# Fitting a helical minibinder to a Sphingobacterium protein

How can a small helical protein cover a greasy surface while satisfying the polar groups scattered through it? This site, on a pyridoxamine 5'-phosphate oxidase family protein from Sphingobacterium, mixes leucines, isoleucines and aromatic rings with an arginine and accessible backbone. The binder has 65 residues in three helices.

Target sequence: MDNKYMNKSKVNKLRMMIEDLDIGILCTFSESERFPHSITVRRQELDDDGNLWHLISSESKSFNDLLSNENITLIYTRPRDLQFIRIVGTGELDDNKLRIKKYRNHIDSKLFEKGEGDPKIRVLKLAVRDIQYWKSESRGLIAFLKVLGKAISGRGLDSMN

Starting binder: SEEKLEKAVKRFIELLKKVAEKDEEKARDFIALLILEMIDSGDKSYDTVENIVESVIGRMEKYLN

This is the structural model for those sequences.
Amino acid sequence: MDNKYMNKSKVNKLRMMIEDLDIGILCTFSESERFPHSITVRRQELDDDGNLWHLISSESKSFNDLLSNENITLIYTRPRDLQFIRIVGTGELDDNKLRIKKYRNHIDSKLFEKGEGDPKIRVLKLAVRDIQYWKSESRGLIAFLKVLGKAISGRGLDSMN
Amino acid sequence: SEEKLEKAVKRFIELLKKVAEKDEEKARDFIALLILEMIDSGDKSYDTVENIVESVIGRMEKYLN
Repeated sequence: MDNKYMNKSKVNKLRMMIEDLDIGILCTFSESERFPHSITVRRQELDDDGNLWHLISSESKSFNDLLSNENITLIYTRPRDLQFIRIVGTGELDDNKLRIKKYRNHIDSKLFEKGEGDPKIRVLKLAVRDIQYWKSESRGLIAFLKVLGKAISGRGLDSMN
Repeated sequence: SEEKLEKAVKRFIELLKKVAEKDEEKARDFIALLILEMIDSGDKSYDTVENIVESVIGRMEKYLN
């Protein structure tokens, strides 16, 4: 459907802001929980209509959350710019085989052991509805933001050592 | 103050490591919560960030106990 928030200018701006980032934290919510459930995701595509595309497992809690609550929050950070980018939108799930094949070279083999043929693979379409930026120039916060940025970028908590 | 924030951040990291040893997914959830609250606050002052960090610290302590 027409994404009134994402016009060509906003898509181009988002593309520039995340062009060197493909790992983020995707947050989903169940109706019984206000606390986010989050997974690390690899961005497969930002299309010209302003949709962000990801792969998730049909066995994940995030998949189950999305069946009853389509709301998604996705967090990126740019360590160089020391800012967080919050992307809010709605998720649509399917198992479109052509799209899974399109992304075949970026399928996480630890999550999907059978590759593009793995029956657990689902395609997540995130229709972006809001983008918010948070930045601090405070020196005391810079070190903290670097720690959070590493955690968001999918390096895991080991990088905090 | 900056000093109080630095102490809170150090405590946050210490607890986050303990949470991660128990459940890495839960540790990620606490990180997401912290970041979302920071963004929603809109205030970048040391006092506001410190208060948010302390709030999430409390949640981690409850989870670990």

All structures and outcomes here come from computation, with nothing measured at the bench. Each trial mutates the best design so far and is compared with it.

## The first half of helix 2

What does reversing a charge with R28E do? The binder's Arg28 hydrogen-bonds through its backbone to the target's Ser38.

The variant is predicted to bind more weakly and is dropped. It cannot be placed reliably on the target. Glutamate has the same backbone, so the side chain's charge or reach probably matters.

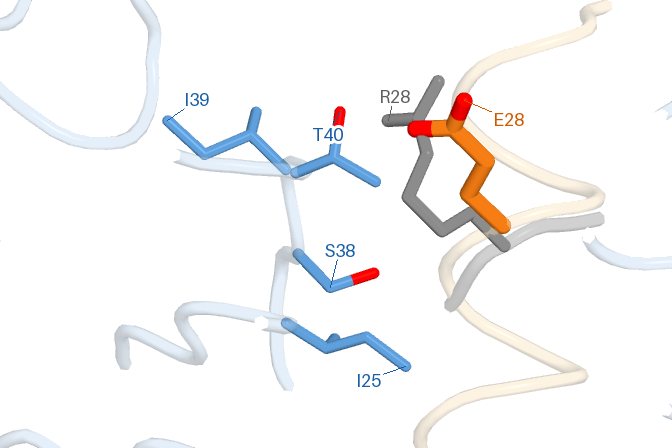
R28E near target Ile25, Ser38, Ile39 and Thr40, with the old side chain gray, the new one orange and target residues blue. Dashes in these pictures mark polar contacts in a single prediction; the description keeps to bonds found in a majority of the models.

Is there room for the extra hydroxyl of F30Y? The binder's Phe30 rests against Phe35 in a target loop.

This design is expected to be a stronger binder and becomes the best design so far. Tyr30 keeps the same partner. Its hydroxyl may suit a partly exposed position, but no new contact explains the gain.

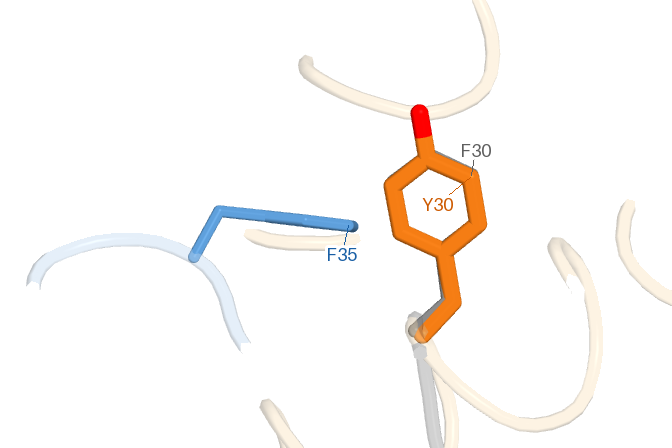
F30Y beside target Phe35.

Can arginine stand in for that ring, as in Y30R? The binder's Tyr30 lies against target Phe35.

The mutation is expected to reduce affinity greatly, so Tyr30 stays. No dependable binding arrangement emerges. Since phenylalanine and tyrosine both fit here, an aromatic partner for the target's ring seems important.

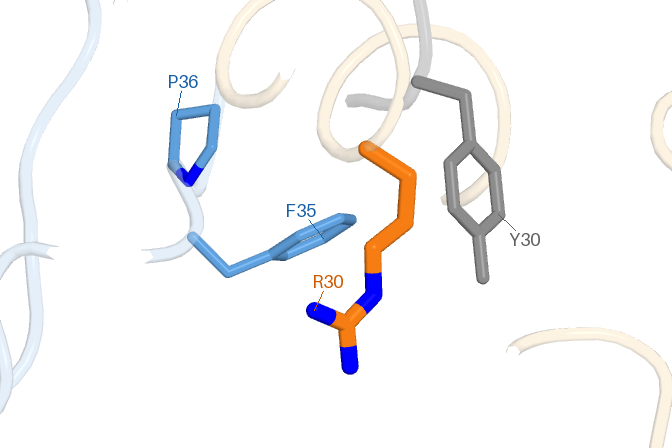
Y30R, laid onto the earlier design's pose, with target Phe35 and Pro36.

## Helix 1 and the second half of helix 2

What follows when V9A trims a side chain in helix 1? The binder's Val9 touches target Phe144.

Predicted affinity is essentially unchanged, and Val9 is retained. Alanine still reaches Phe144, with small contact changes elsewhere, so valine's extra methyl groups apparently contribute little.

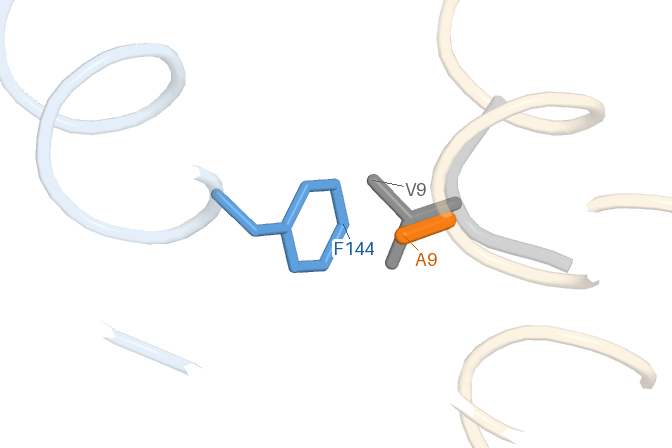
V9A next to target Phe144.

How does the polar swap L36N fare? The binder's Leu36 sits against target Phe29, Pro36, Thr73 and Ile75.

The variant is predicted to bind more tightly and is carried forward. Asn36 gives up those contacts and hydrogen-bonds to target Arg86 through both backbone and side chain. A small amide that satisfies the arginine is plausibly worth more than the leucine's packing.

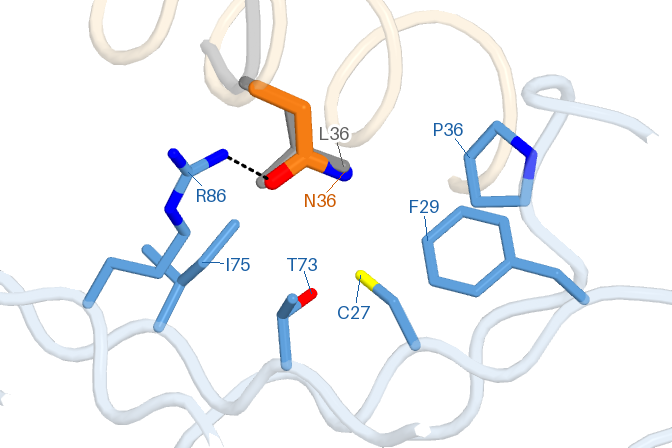
L36N among target Cys27, Phe29, Pro36, Thr73, Ile75 and Arg86.

What about a ring at position 38, through M38F? The binder's Met38 leans on target Trp134 and hydrogen-bonds to it through its backbone.

A much weaker binder is expected, and methionine remains. The new ring touches target Trp134 and Ile142, but the hydrogen bond disappears and the binder moves, taking parts of helix 1 off target Leu157 and Met160. A rigid ring probably cannot settle where flexible methionine does.

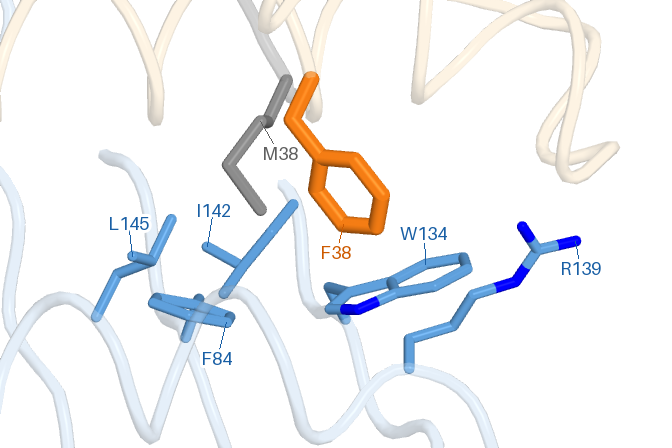
M38F with target Phe84, Trp134, Arg139, Ile142 and Leu145.

Does E37D, which removes a single methylene, matter? The binder's Glu37 has no consistent partner on the target.

The variant is predicted to bind far more weakly and is discarded. Asp37 has no regular partner either, yet the binder docks differently. The contacts do not explain this, though aspartate's poorer fit in helices could contribute.

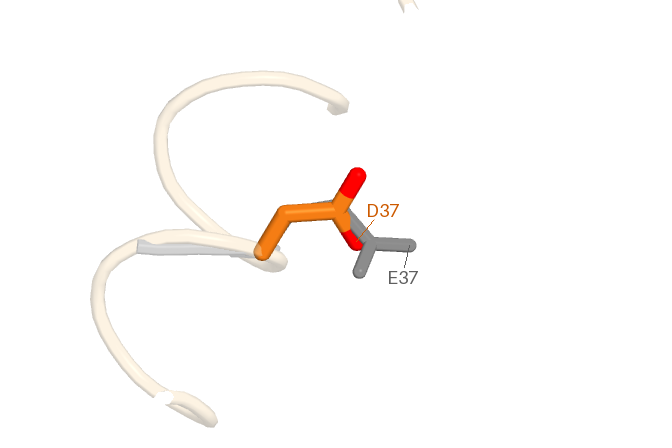
E37D, with the old binder laid onto the new pose and no target residue close enough to draw.

## Around target Leu157 and Met160

How does the interface respond to A20T? The binder's Ala20, in helix 1, touches target Leu157.

This mutation is expected to reduce affinity and is not kept. Thr20 loses hold of Leu157, and the binder slips, parting helix 1 contacts with target Phe144 and Met160. A branched, polar side chain may sit poorly in this spot.

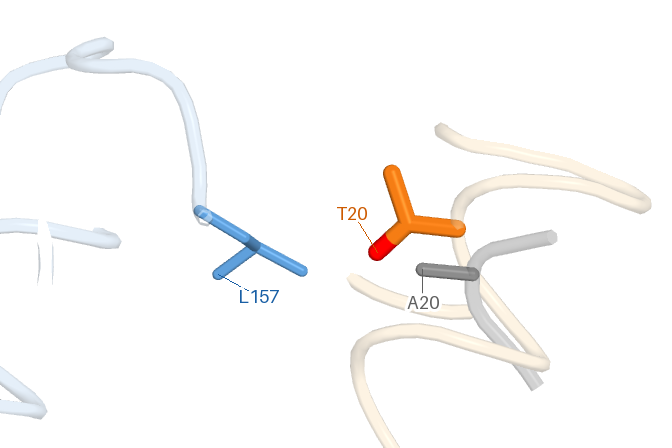
A20T near target Leu157.

What happens when I31Y/A32L enlarges neighbors in helix 2? The binder's Ile31 meets target Leu148, and Ala32 meets target Pro36.

The pair is predicted to bind much more weakly, so both are dropped. Tyr31 now touches target Ile152 and Leu32 touches target Ile25, while helix 1 trades contacts with Phe144 and Met160 for others along the target's helix. Added bulk may disturb the fit, but neither mutation can be singled out.

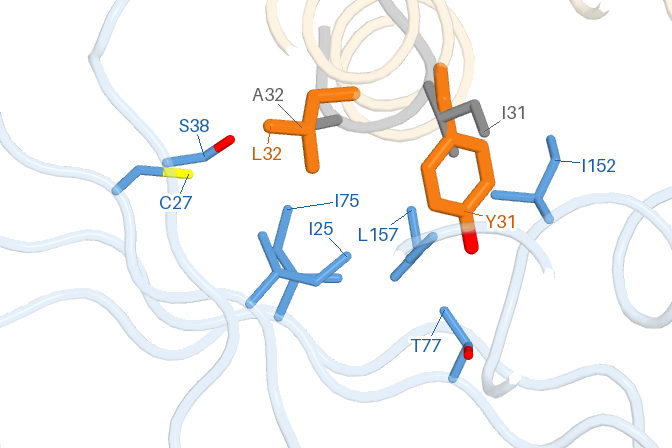
I31Y/A32L with target Ile25, Cys27, Ser38, Ile75, Thr77, Ile152 and Leu157.

Are the lysines in K17R/K44L replaceable? The binder's Lys17 lies along target Met160 and hydrogen-bonds to Asn161, while Lys44, in a loop, touches target Trp134 and Lys135.

A large fall in affinity is expected, and the lysines stay. Arg17 only grazes target Leu157 and Asn161, Leu44 retains just Trp134, and the binder's Met38 loses its backbone hydrogen bond. Losses at either position could be responsible.

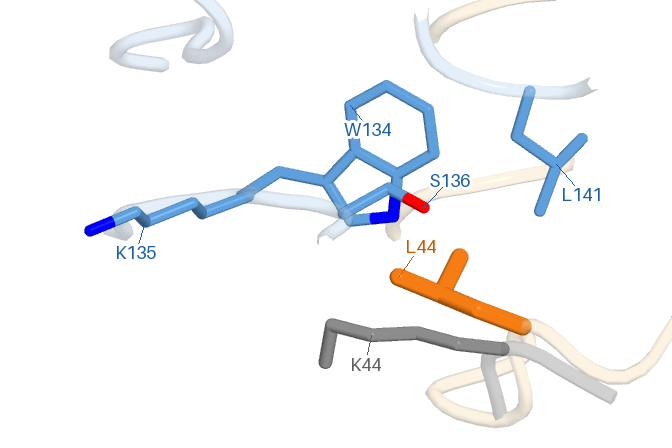
K44L with target Trp134, Lys135, Ser136 and Leu141.

What if A20G removes a side chain altogether? The methyl group of the binder's Ala20 contacts target Leu157.

The variant is expected to be a far weaker binder and is set aside. Its position on the target becomes uncertain. Glycine removes the methyl and tends to loosen helices. Together with the threonine result, this suggests a need for something small and helix-friendly.

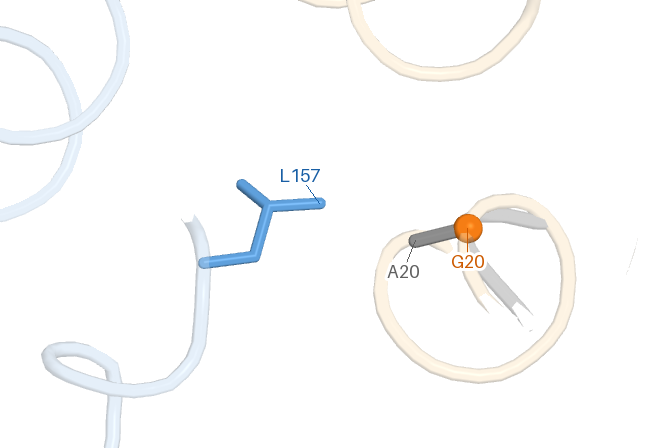
A20G, laid onto the earlier design's pose, near target Leu157.

## Helix 2 and its flanking helices

How does R28Y/N36Q affect the contacts with the target's strands? The binder's Arg28 now lies against target Ile25, and Asn36 hydrogen-bonds to target Arg86.

Much weaker binding is predicted, and neither mutation is kept. The binder adopts another orientation, with Tyr28 against target Ile23, Thr77 and Pro79 and hydrogen-bonded to the Thr77 backbone. Gln36 bonds to the backbone of target Pro36 instead of Arg86. Losing the arginine bonds may hurt, although the two effects cannot be separated.

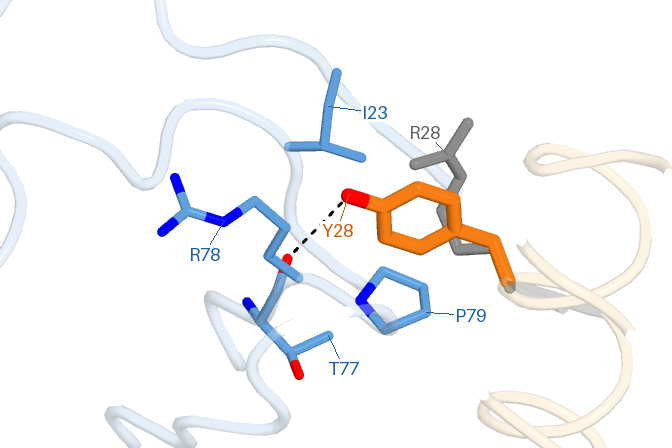
R28Y, with the old binder laid onto the new pose, near target Ile23, Thr77, Arg78 and Pro79.

Does L5V/L16M, which keeps both positions hydrophobic, make a difference? In helix 1, Leu5 touches target Leu141, and Leu16 touches target Leu157 and Met160.

The pair is expected to reduce affinity sharply, so both leucines remain. The binder sits elsewhere, with Val5 at target Ile142 and Met16 at target Pro79. Shape probably matters as well as greasiness at one or both positions.

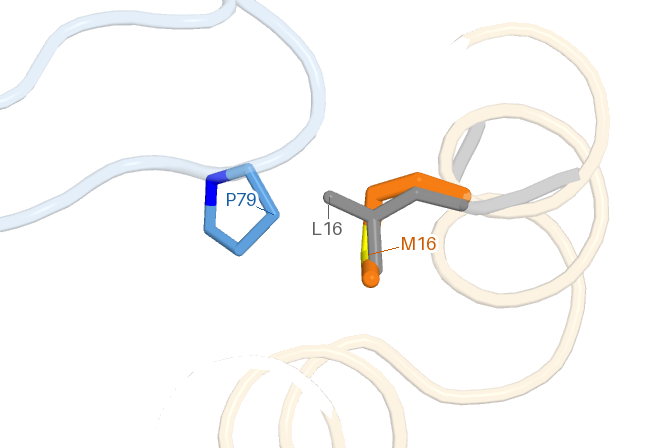
L16M, with the old binder laid onto the new pose, beside target Pro79.

What does R59H do at the edge of the interface? The binder's Arg59, in helix 3, only brushes target Phe35.

This variant is predicted to bind far more weakly and is not carried forward. His59 finds no lasting partner, and the docking changes. So faint a contact hardly explains the loss, which might involve the binder's own fold.

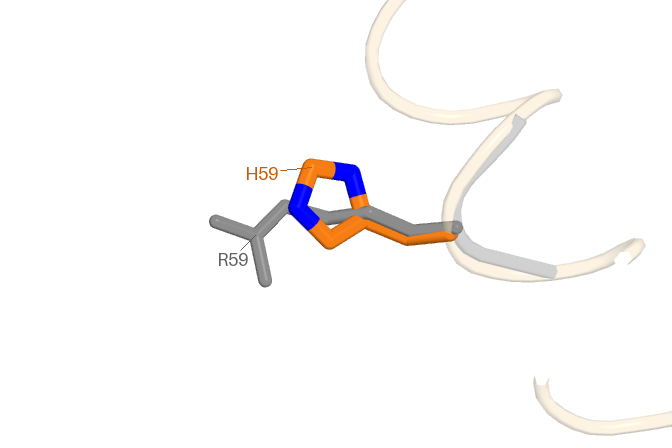
R59H, with the old binder laid onto the new pose and no target residue near enough to draw.

## Around target Leu141 and Arg86

What comes of the larger side chains in L5F/V49I? Leu5 in helix 1 and Val49 in helix 3 both touch target Leu141.

The pair is expected to enhance affinity and joins the best design so far. Both residues keep Leu141, and Phe5 also reaches target Phe144. Fuller coverage of this hydrophobic helix likely outweighs lost contacts with target Met160 and Ser138, though the credit cannot be divided between the mutations.

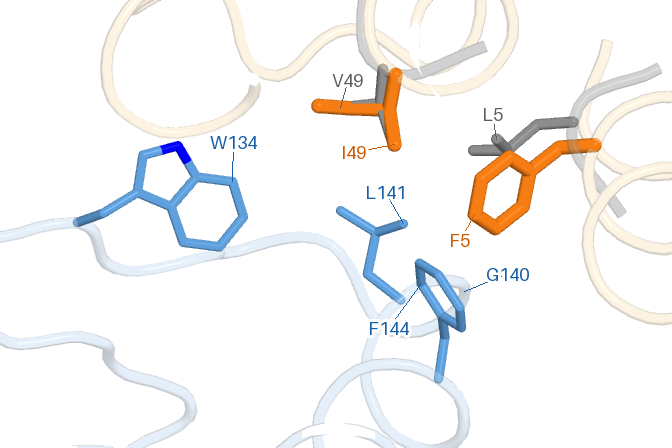
L5F/V49I with target Trp134, Gly140, Leu141 and Phe144.

How does I13V/N36W fare, shrinking one residue and enlarging another? The binder's Ile13 touches target Met160, and Asn36 hydrogen-bonds to target Arg86.

A far weaker binder is expected, and both mutations are dropped. The predicted complex is too uncertain to assign contacts. Tryptophan may crowd the site and lacks asparagine's side-chain carbonyl, but the shorter Val13 could also contribute.

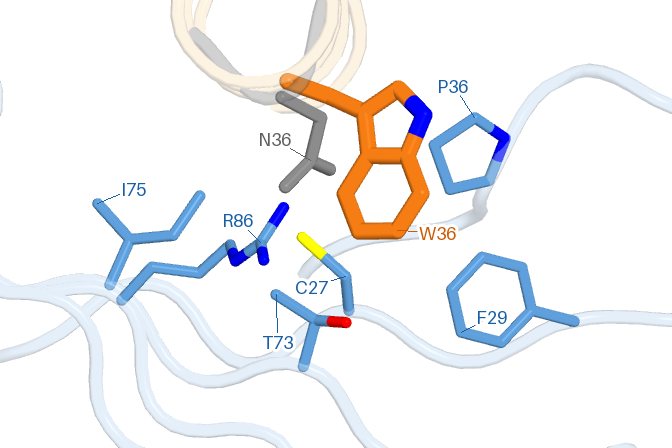
N36W among target Cys27, Phe29, Pro36, Thr73, Ile75 and Arg86.

What is a hydroxyl worth in Y46F? The binder's Tyr46, in helix 3, rests on target Gly140 and hydrogen-bonds to its backbone and to Ser138.

The variant is predicted to bind more tightly and is kept. Phe46 forfeits the hydrogen bonds but touches target Gly140 and Leu141, while the binder's Met38 gains target Leu148. The ring may settle more closely once it has no hydroxyl to position.

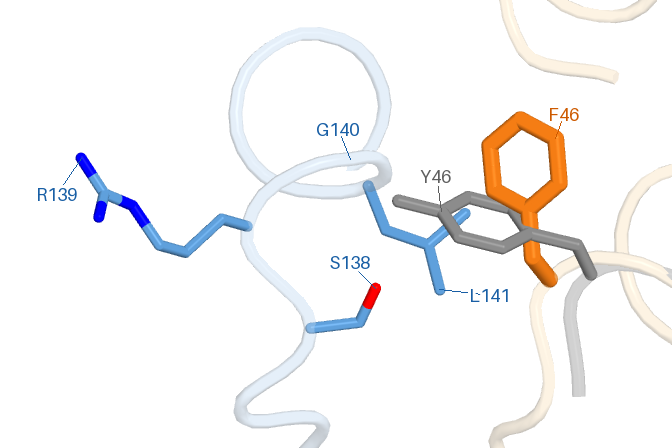
Y46F with target Ser138, Arg139, Gly140 and Leu141.

## The whole interface

The best design overall carries L5F/F30Y/L36N/Y46F/V49I. It is predicted to bind far more tightly than the starting design, with a confidently modelled interface.

Final binder: SEEKFEKAVKRFIELLKKVAEKDEEKARDYIALLINEMIDSGDKSFDTIENIVESVIGRMEKYLN

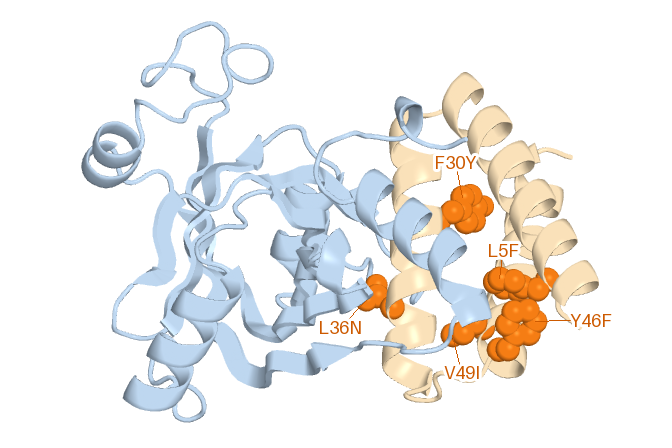
The final complex, with the target pale blue, the binder pale orange and side chains that differ from the start as orange spheres.

The predictions favor broad hydrophobic coverage of target Leu141 and Phe144, supplied by the binder's Phe5, Phe12, Phe46 and Ile49, with valine or alanine at position 9. Target Phe35 is best served by an aromatic residue at binder position 30, and target Trp134 by flexible Met38 rather than phenylalanine. The binder's Leu34 and Ile35 cover further hydrophobic surface, though neither was varied.

Polar groups are favored where they meet specific partners. The binder's Asn36 hydrogen-bonds to target Arg86, beside a salt bridge from the unvaried Asp40, while Arg28 and the unvaried Asp29 engage target Ser38. At binder position 46, however, a plain ring is preferred to a hydrogen-bonding one.

The predictions argue against glutamate at binder position 28, arginine at 30, glycine or threonine at 20, and enlarging 31 and 32 together. They also favor keeping the binder's Glu37 and Arg59, whose replacement changes the modelled docking even though they make little contact with the target.